# Reading the interface between a minibinder and a nucleotidyltransferase

The target, a nucleotidyltransferase from Bacteroidales: MDRYQIIRIIHDYMSRKPVLKAWIFGSFARGEEKAQSDIDILFVPDFEHGSFTLLTHGGMYEDLKQLLGREVDLVVDGSLRPYAQESVERDKILVYERAS

The starting design, a 66-residue minibinder: GSRRRSDYYGRVELYDRRSGEYIEIDVEDDDDLLELAEMVEEYGDDLYFLKSRSEISFRVRRLLRQ

Structure prediction before any mutation:
């Protein structure tokens, strides 16, 4: 599975979920990933369209892990400490944004 | 199955939309995880997710068979 296929899978998946925006970040976004590197995903939940619960998060984690065939880290935007946020802002790549 | 004596899963941050309160829970073992699962089931859609390790969310979901 190549980089383009991974980004496409994430995009299409997030389009079907209560999510406003999603990015990849970390080694995968920087092109430094190894064959089995985790995929770091940052996203903005849509709390206004419906609830985003811990069960929603767990289901999305399980789905993405199965679709991508590797471990994922699924992080809500705004939950990172300030110093981690700066690194993420530098390397993140937008993969999904809801049309408005 | 077997219980691990000193497991640490991490901190969970949630928002209870009815009360307007932020909730922080340290999940350190399987008993804490079960307590979290009971809270999630009880509160339902009123308990918004803010932060949790994916492993915690996954395990709670499996406990509630979602």
């Amino acid at each position: 599975m190549d980089r383009y296929q991974i980004i496409r899978i994430i995009h299409d998946y997030m389009s079907r979920k209560p999510v406003l925006k999603a990015w990849i970040f970390g080694s995968f976004a920087r092109g430094e990933e190894k064959a089995q590197s985790d995929i770091d995903i940052l996203f903005v939940p849509d709390f206004e369209h419906g609830s985003f619960t811990l069960l929603t998060h767990g289901g999305m984690y399980e789905d993405l892990k199965q679709l991508l065939g590797r471990e994922v880290d699924l992080v809500v935007d705004g939950s990172l400490r300030p110093y981690a946020q700066e690194s993420v802002e530098r390397d993140k790549i937008l993969v999904y944004e809801r049309a408005s | 199955g077997s219980r691990r004596r000193s497991d640490y899963y991490g901190r969970v941050e949630l928002y209870d939309r009815r009360s307007g309160e932020y909730i922080e829970i340290d999940v350190e073992d399987d008993d804490d995880l079960l307590e979290l699962a009971e809270m999630v089931e009880e509160y339902g859609d009123d308990l918004y997710f803010l932060k949790s390790r994916s492993e915690i969310s996954f395990r709670v979901r499996r406990l509630l068979r979602q």

The site centred on a target helix carrying L54, L55, H57, G58, G59, Y61 and E62. Beside it lay a loop with F47, G50, S51, F52 and T53, while strand residues D73, L74 and V76 and loop residues E71 and S79 completed the surface. The binder met it mainly with its second helix and third strand.

All structures and binding changes here came from computer prediction, and none was measured. Each trial made one swap in the parent sequence, meaning the best design up to that point.

## The second helix and the third strand

Trial 1 was E55S, in the binder's second helix, where the glutamate lay near the like charge of the target's E71. The variant's predicted affinity was far lower than that of the parent sequence. No reliable bound arrangement emerged. Removing a repulsion might have been expected to help, so the contacts did not explain this result. Serine favors helices less than glutamate does, which may have mattered.

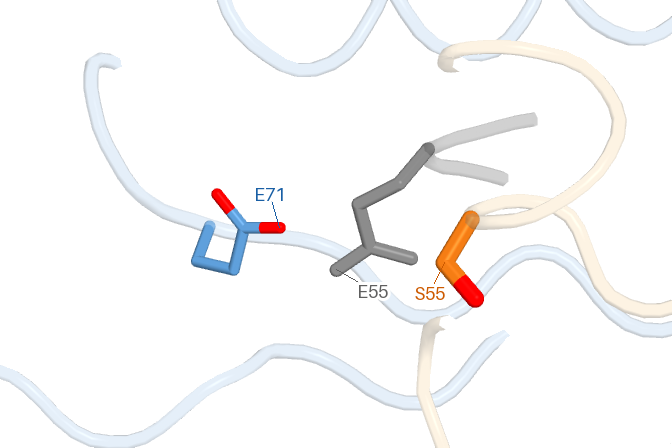
E55S near the target's E71, with the old side chain in gray, the new one in orange and target residues in blue. In every panel, a dashed line is a polar contact in that particular model; some don't hold up in repeat predictions, and the text doesn't count them.

Trial 2 examined Y48D, on the third strand, where the tyrosine rested against the target's F47 and S51. Predicted binding was enhanced, and this variant became the parent sequence. The aspartate kept the contact with F47, and the binder's R17 gained a hydrogen bond to that residue's backbone. A small, negative side chain may have made room for the arginine and helped to orient it.

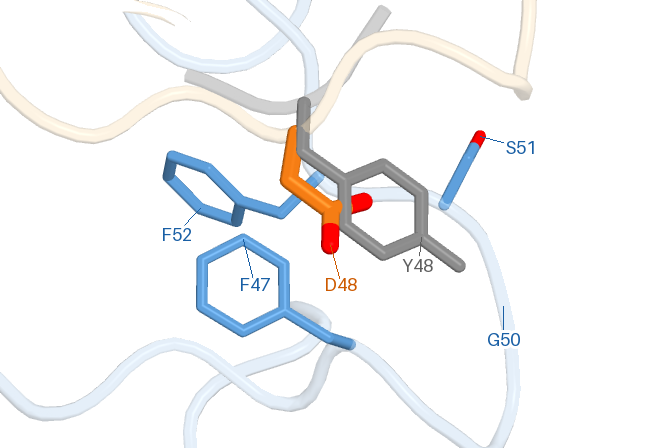
Y48D beside the target's F47, G50, S51 and F52.

Trial 3 made the swap V60W in the second helix, where the valine touched the target's L54. With it, the design was predicted to rank far below the parent sequence as a binder. The model could not place it with confidence. Tryptophan is much larger than valine and probably did not fit between the two helices.

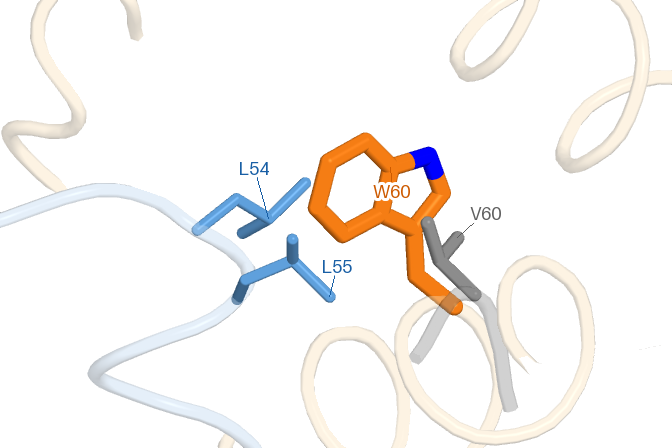
V60W with the target's L54 and L55.

Trial 4, D48F, replaced the strand aspartate that touched the target's F47. With phenylalanine present, the binder's hold was predicted to loosen. The ring reached the target's F47 and S51, much as tyrosine had, but the binder's R17 lost its hydrogen bond to the F47 backbone. Both aromatic residues thus fared worse than aspartate, suggesting that the polar arrangement was worth more here than a ring's added surface.

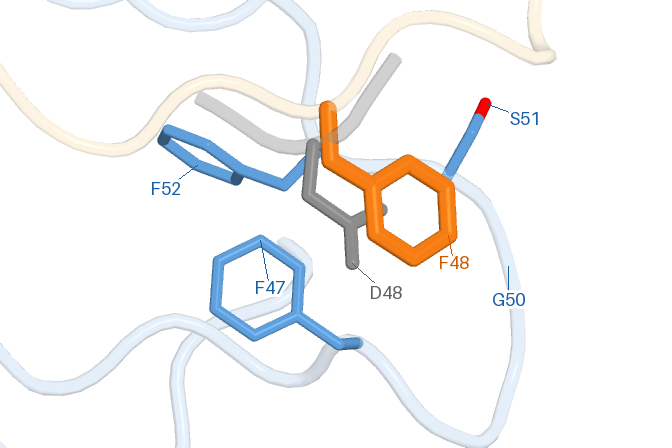
D48F beside the target's F47, G50, S51 and F52.

Trial 5 was R61I. This helix arginine lay across the target's G58 and G59 and formed a salt bridge with its E62. The swap severely compromised predicted affinity, leaving no dependable model of the complex. Glycines leave an open patch on a helix that a long side chain can cross. Isoleucine, short and branched, probably lacked both the reach and the polar tip needed to engage E62.

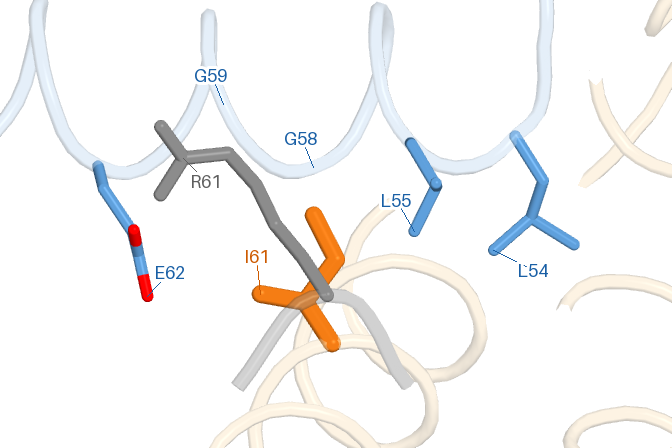
R61I facing the target's L54, L55, G58, G59 and E62.

Trial 6, F49K, changed a strand residue whose backbone hydrogen-bonded to that of the target's F52. The phenylalanine also contacted the target's F52, T53, L54, H57 and V76. The variant's computed affinity fell far below that of the parent sequence, and its position on the target was uncertain. The likely cost was burying a charge in largely nonpolar surroundings.

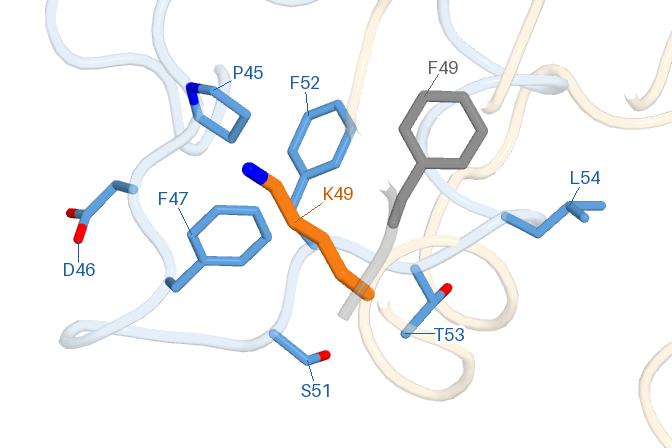
F49K laid onto the earlier design's pose, near the target's F47, S51, F52, T53 and L54.

## Around the target's L55

Trial 7 examined L64M, near the end of the second helix, where the leucine leaned on the target's L55. Predicted binding was greatly diminished. Methionine still touched L55, while the binder's D45 lost its hydrogen bond and packing with the target's S51. The more flexible side chain may have fitted less snugly, but the contacts did not account for so large a drop.

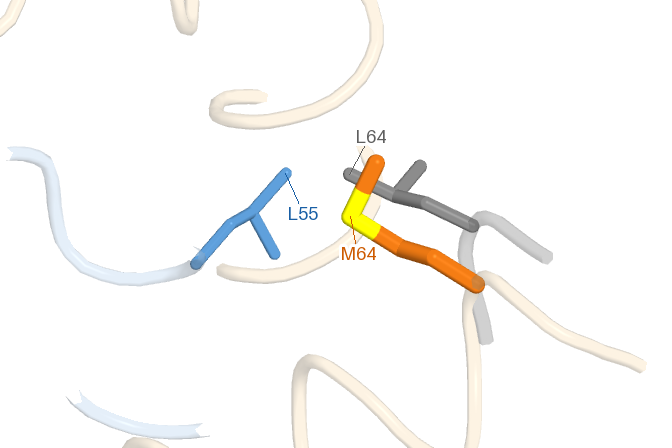
L64M against the target's L55.

Trial 8 was G44S, in a binder loop where the glycine only grazed the target's T53. The variant was predicted to rank about level with the parent sequence, which was retained. Serine brushed the target's T53 and L55, and the binder's D45 again let go of the target's S51. Since that loss cost little here, it was unlikely to be the main trouble with L64M.

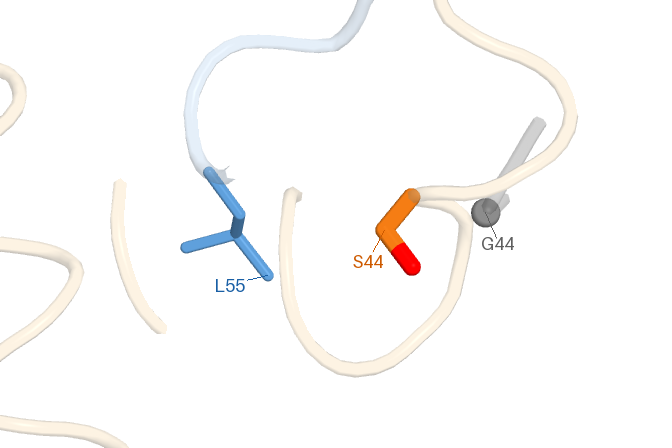
G44S near the target's L55.

## The target's H57, Y61 and neighbouring loop

Trial 9, S54Y, replaced a serine in the second helix that sat against the target's Y61. With tyrosine present, the binder's hold was expected to loosen sharply. The prediction settled on no trustworthy complex. Two tyrosines can stack favorably, but only if there is room, and this space was probably too narrow for another ring.

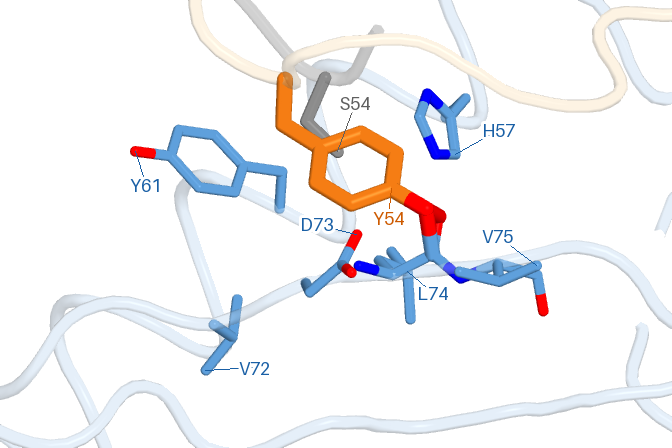
S54Y among the target's H57, Y61, D73 and L74.

Trial 10 was F58Q, one helical turn along, where the phenylalanine lay against the target's Y61 and E62. The swap heavily compromised predicted affinity, and the binder could not be positioned reliably. Glutamine can span a similar distance, but it presumably could not replace a broad, nonpolar face against Y61.

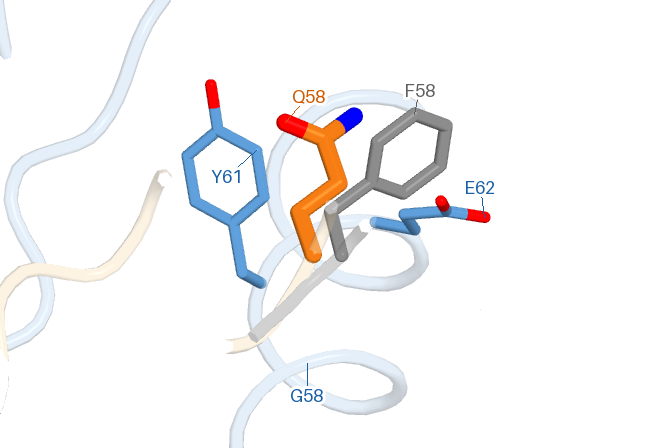
F58Q with the target's G58, Y61 and E62.

Trial 11, F49Y, added a hydroxyl to the binder's strand phenylalanine, which touched the target's F52, T53, L54, H57 and V76. The variant's modelled affinity was far lower than that of the parent sequence. No convincing bound structure resulted. Even this small addition may have overfilled the space or buried a polar group without a partner.

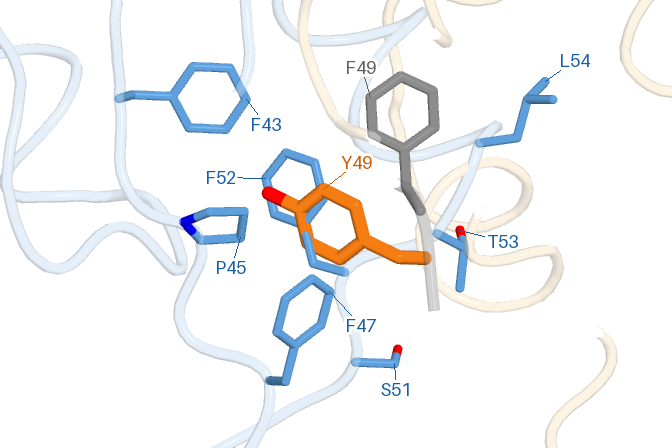
F49Y laid onto the earlier design's pose, near the target's F47, S51, F52, T53 and L54.

Trial 12 examined S54I, again at the serine beside the target's Y61. Predicted binding was strongly diminished, and the binder's placement was left in doubt. Like tyrosine, isoleucine is bulkier than serine, so crowding could explain both results. Neither could put a hydroxyl where serine had held one, which may also have counted.

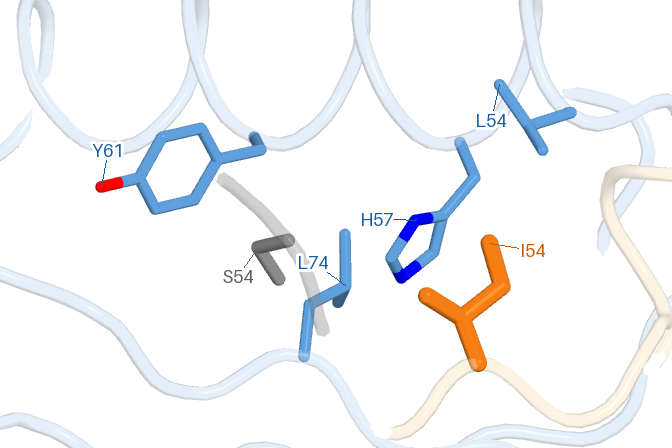
S54I laid onto the earlier design's pose, with the target's L54, H57, Y61 and L74.

Trial 13, F49W, enlarged the ring that lay against the target's F52, T53, L54, H57 and V76. The design was predicted to rank far beneath the parent sequence, with no credible docking. Tryptophan is largely hydrophobic, so its size was the likelier problem, especially at a position whose backbone had to approach the target's F52 closely.

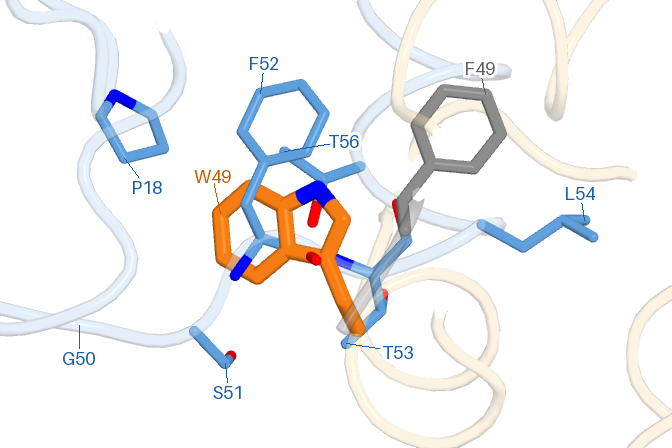
F49W laid onto the earlier design's pose, near the target's S51, F52, T53 and L54.

Trial 14 was S57A. This helix serine touched the target's L54 and H57 and hydrogen-bonded to the histidine. With alanine present, the binder's hold was predicted to weaken drastically, and the model found no arrangement it could support. Alanine suits helices and adds no bulk, so the missing hydroxyl and its bond to H57 were the probable cause.

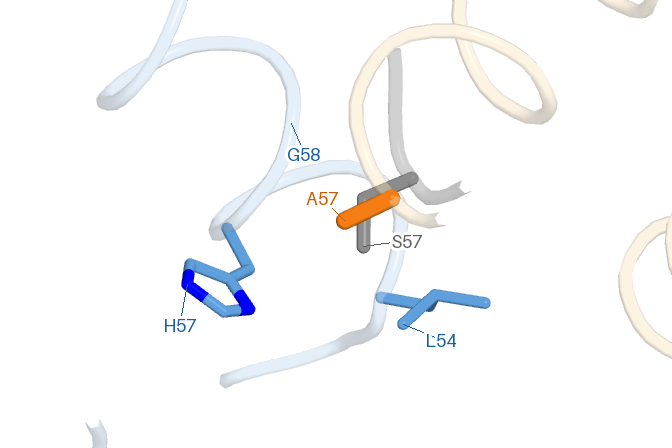
S57A with the target's L54, H57 and G58.

Trial 15, F49V, put valine in place of the phenylalanine that paired with the target's F52 backbone and reached its T53, L54, H57 and V76. The swap boosted predicted affinity and joined Y48D in the parent sequence. Valine kept the backbone bond and the contacts with F52, T53 and L54, but no longer reached H57 or V76.

Elsewhere, the binder's L14 met the target's L54, and its R17 gained packing and a hydrogen bond with the target's S51. The binder's D45 released S51, and its K51 lost a hydrogen bond to the target's S79 backbone. Compact, nonpolar and well suited to strands, valine may have let the binder settle more comfortably, whereas lysine, tyrosine and tryptophan had brought charge or bulk.

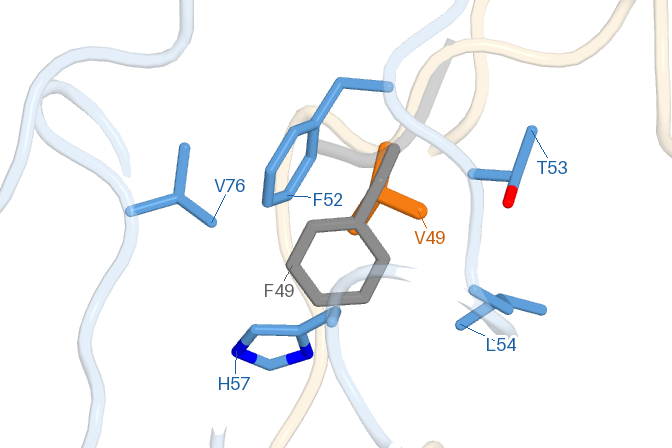
F49V with the target's F52, T53, L54, H57 and V76.

## The target's helix face and the binder's strands

Trial 16 was R61Q. In the parent sequence, this arginine lay along the target's L55, G58 and G59 and formed the salt bridge with E62. The variant's predicted affinity was about the same, and arginine was kept. Glutamine touched L55 and hydrogen-bonded to E62, while the binder's E55 came close to the target's E71 again. A flexible polar side chain therefore seemed sufficient even without a charge, although the comparison with isoleucine involved different parent sequences.

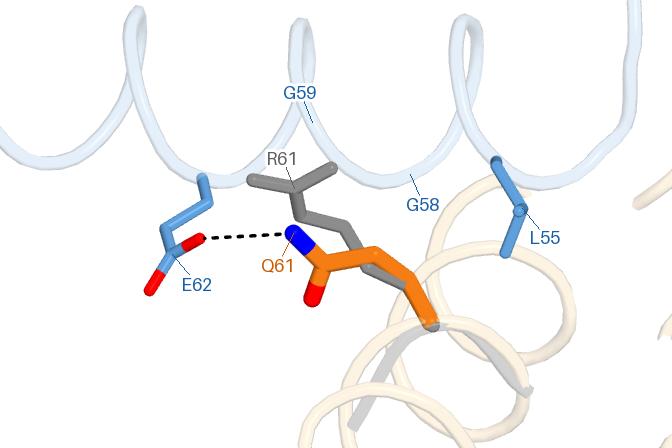
R61Q facing the target's L55, G58, G59 and E62.

Trial 17 examined L14F, on the binder's first strand, where the leucine touched the target's L54. Predicted binding was enhanced, and the swap was carried forward. Phenylalanine kept that contact, and the binder's V60 regained its own contact with L54. The larger ring probably completed a nonpolar pocket around this leucine, perhaps using room freed by F49V.

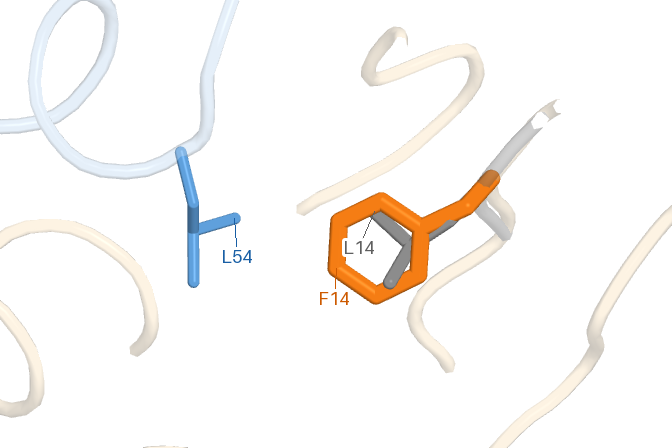
L14F against the target's L54.

Trial 18, L50F, changed a third-strand leucine that made only glancing contact with the target's F47, V76 and S79. The variant was predicted to rank below the parent sequence and was not kept. The ring merely skimmed the same residues, and the binder's R61 lost a hydrogen bond to the target's L55 backbone. The extra bulk may have nudged the binder without adding useful contact.

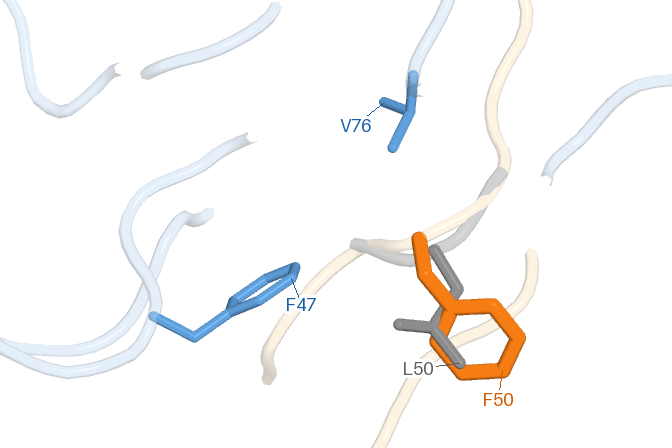
L50F near the target's F47 and V76.

## What the target wanted

The best design carried L14F/Y48D/F49V. It was predicted to bind far better than the starting design, with a confidently modelled interface.

Its sequence: GSRRRSDYYGRVEFYDRRSGEYIEIDVEDDDDLLELAEMVEEYGDDLDVLKSRSEISFRVRRLLRQ

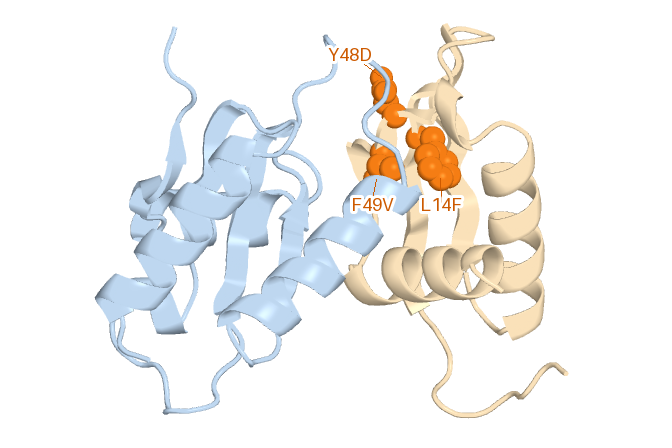
The final complex, with the target in pale blue, the binder in pale orange and the side chains changed from the start as orange spheres.

The predictions favored a closely fitted nonpolar surround for the target's L54 and L55. The binder's F14, V49, V60 and L64 supplied it, along with the untested L36 and V40. Position 49 did best as a compact, nonpolar residue with its backbone bonded to the target's F52. Next to it, aspartate was preferred at 48. In the final model, that aspartate hydrogen-bonded to the target's S51 and F52 backbone, while the binder's R17 bonded to S51 and the backbones of F47 and G50.

Along the binder's second helix, the predictions favored serine at 54, which finally bonded to the target's L74 backbone, and serine at 57 for the target's H57. They also favored phenylalanine at 58 against the target's Y61, and a long polar residue at 61 to reach its E62, where the binder's untested R65 added a salt bridge. Glutamate at 55 outperformed serine despite the nearby like charge.

The changes to avoid, by these predictions, were added bulk at binder positions 49, 50, 54 and 60, an aromatic ring at 48, lysine at 49 and methionine at 64. Removing the hydroxyl at 57, the ring at 58 or the polar tip at 61 was also strongly disfavored.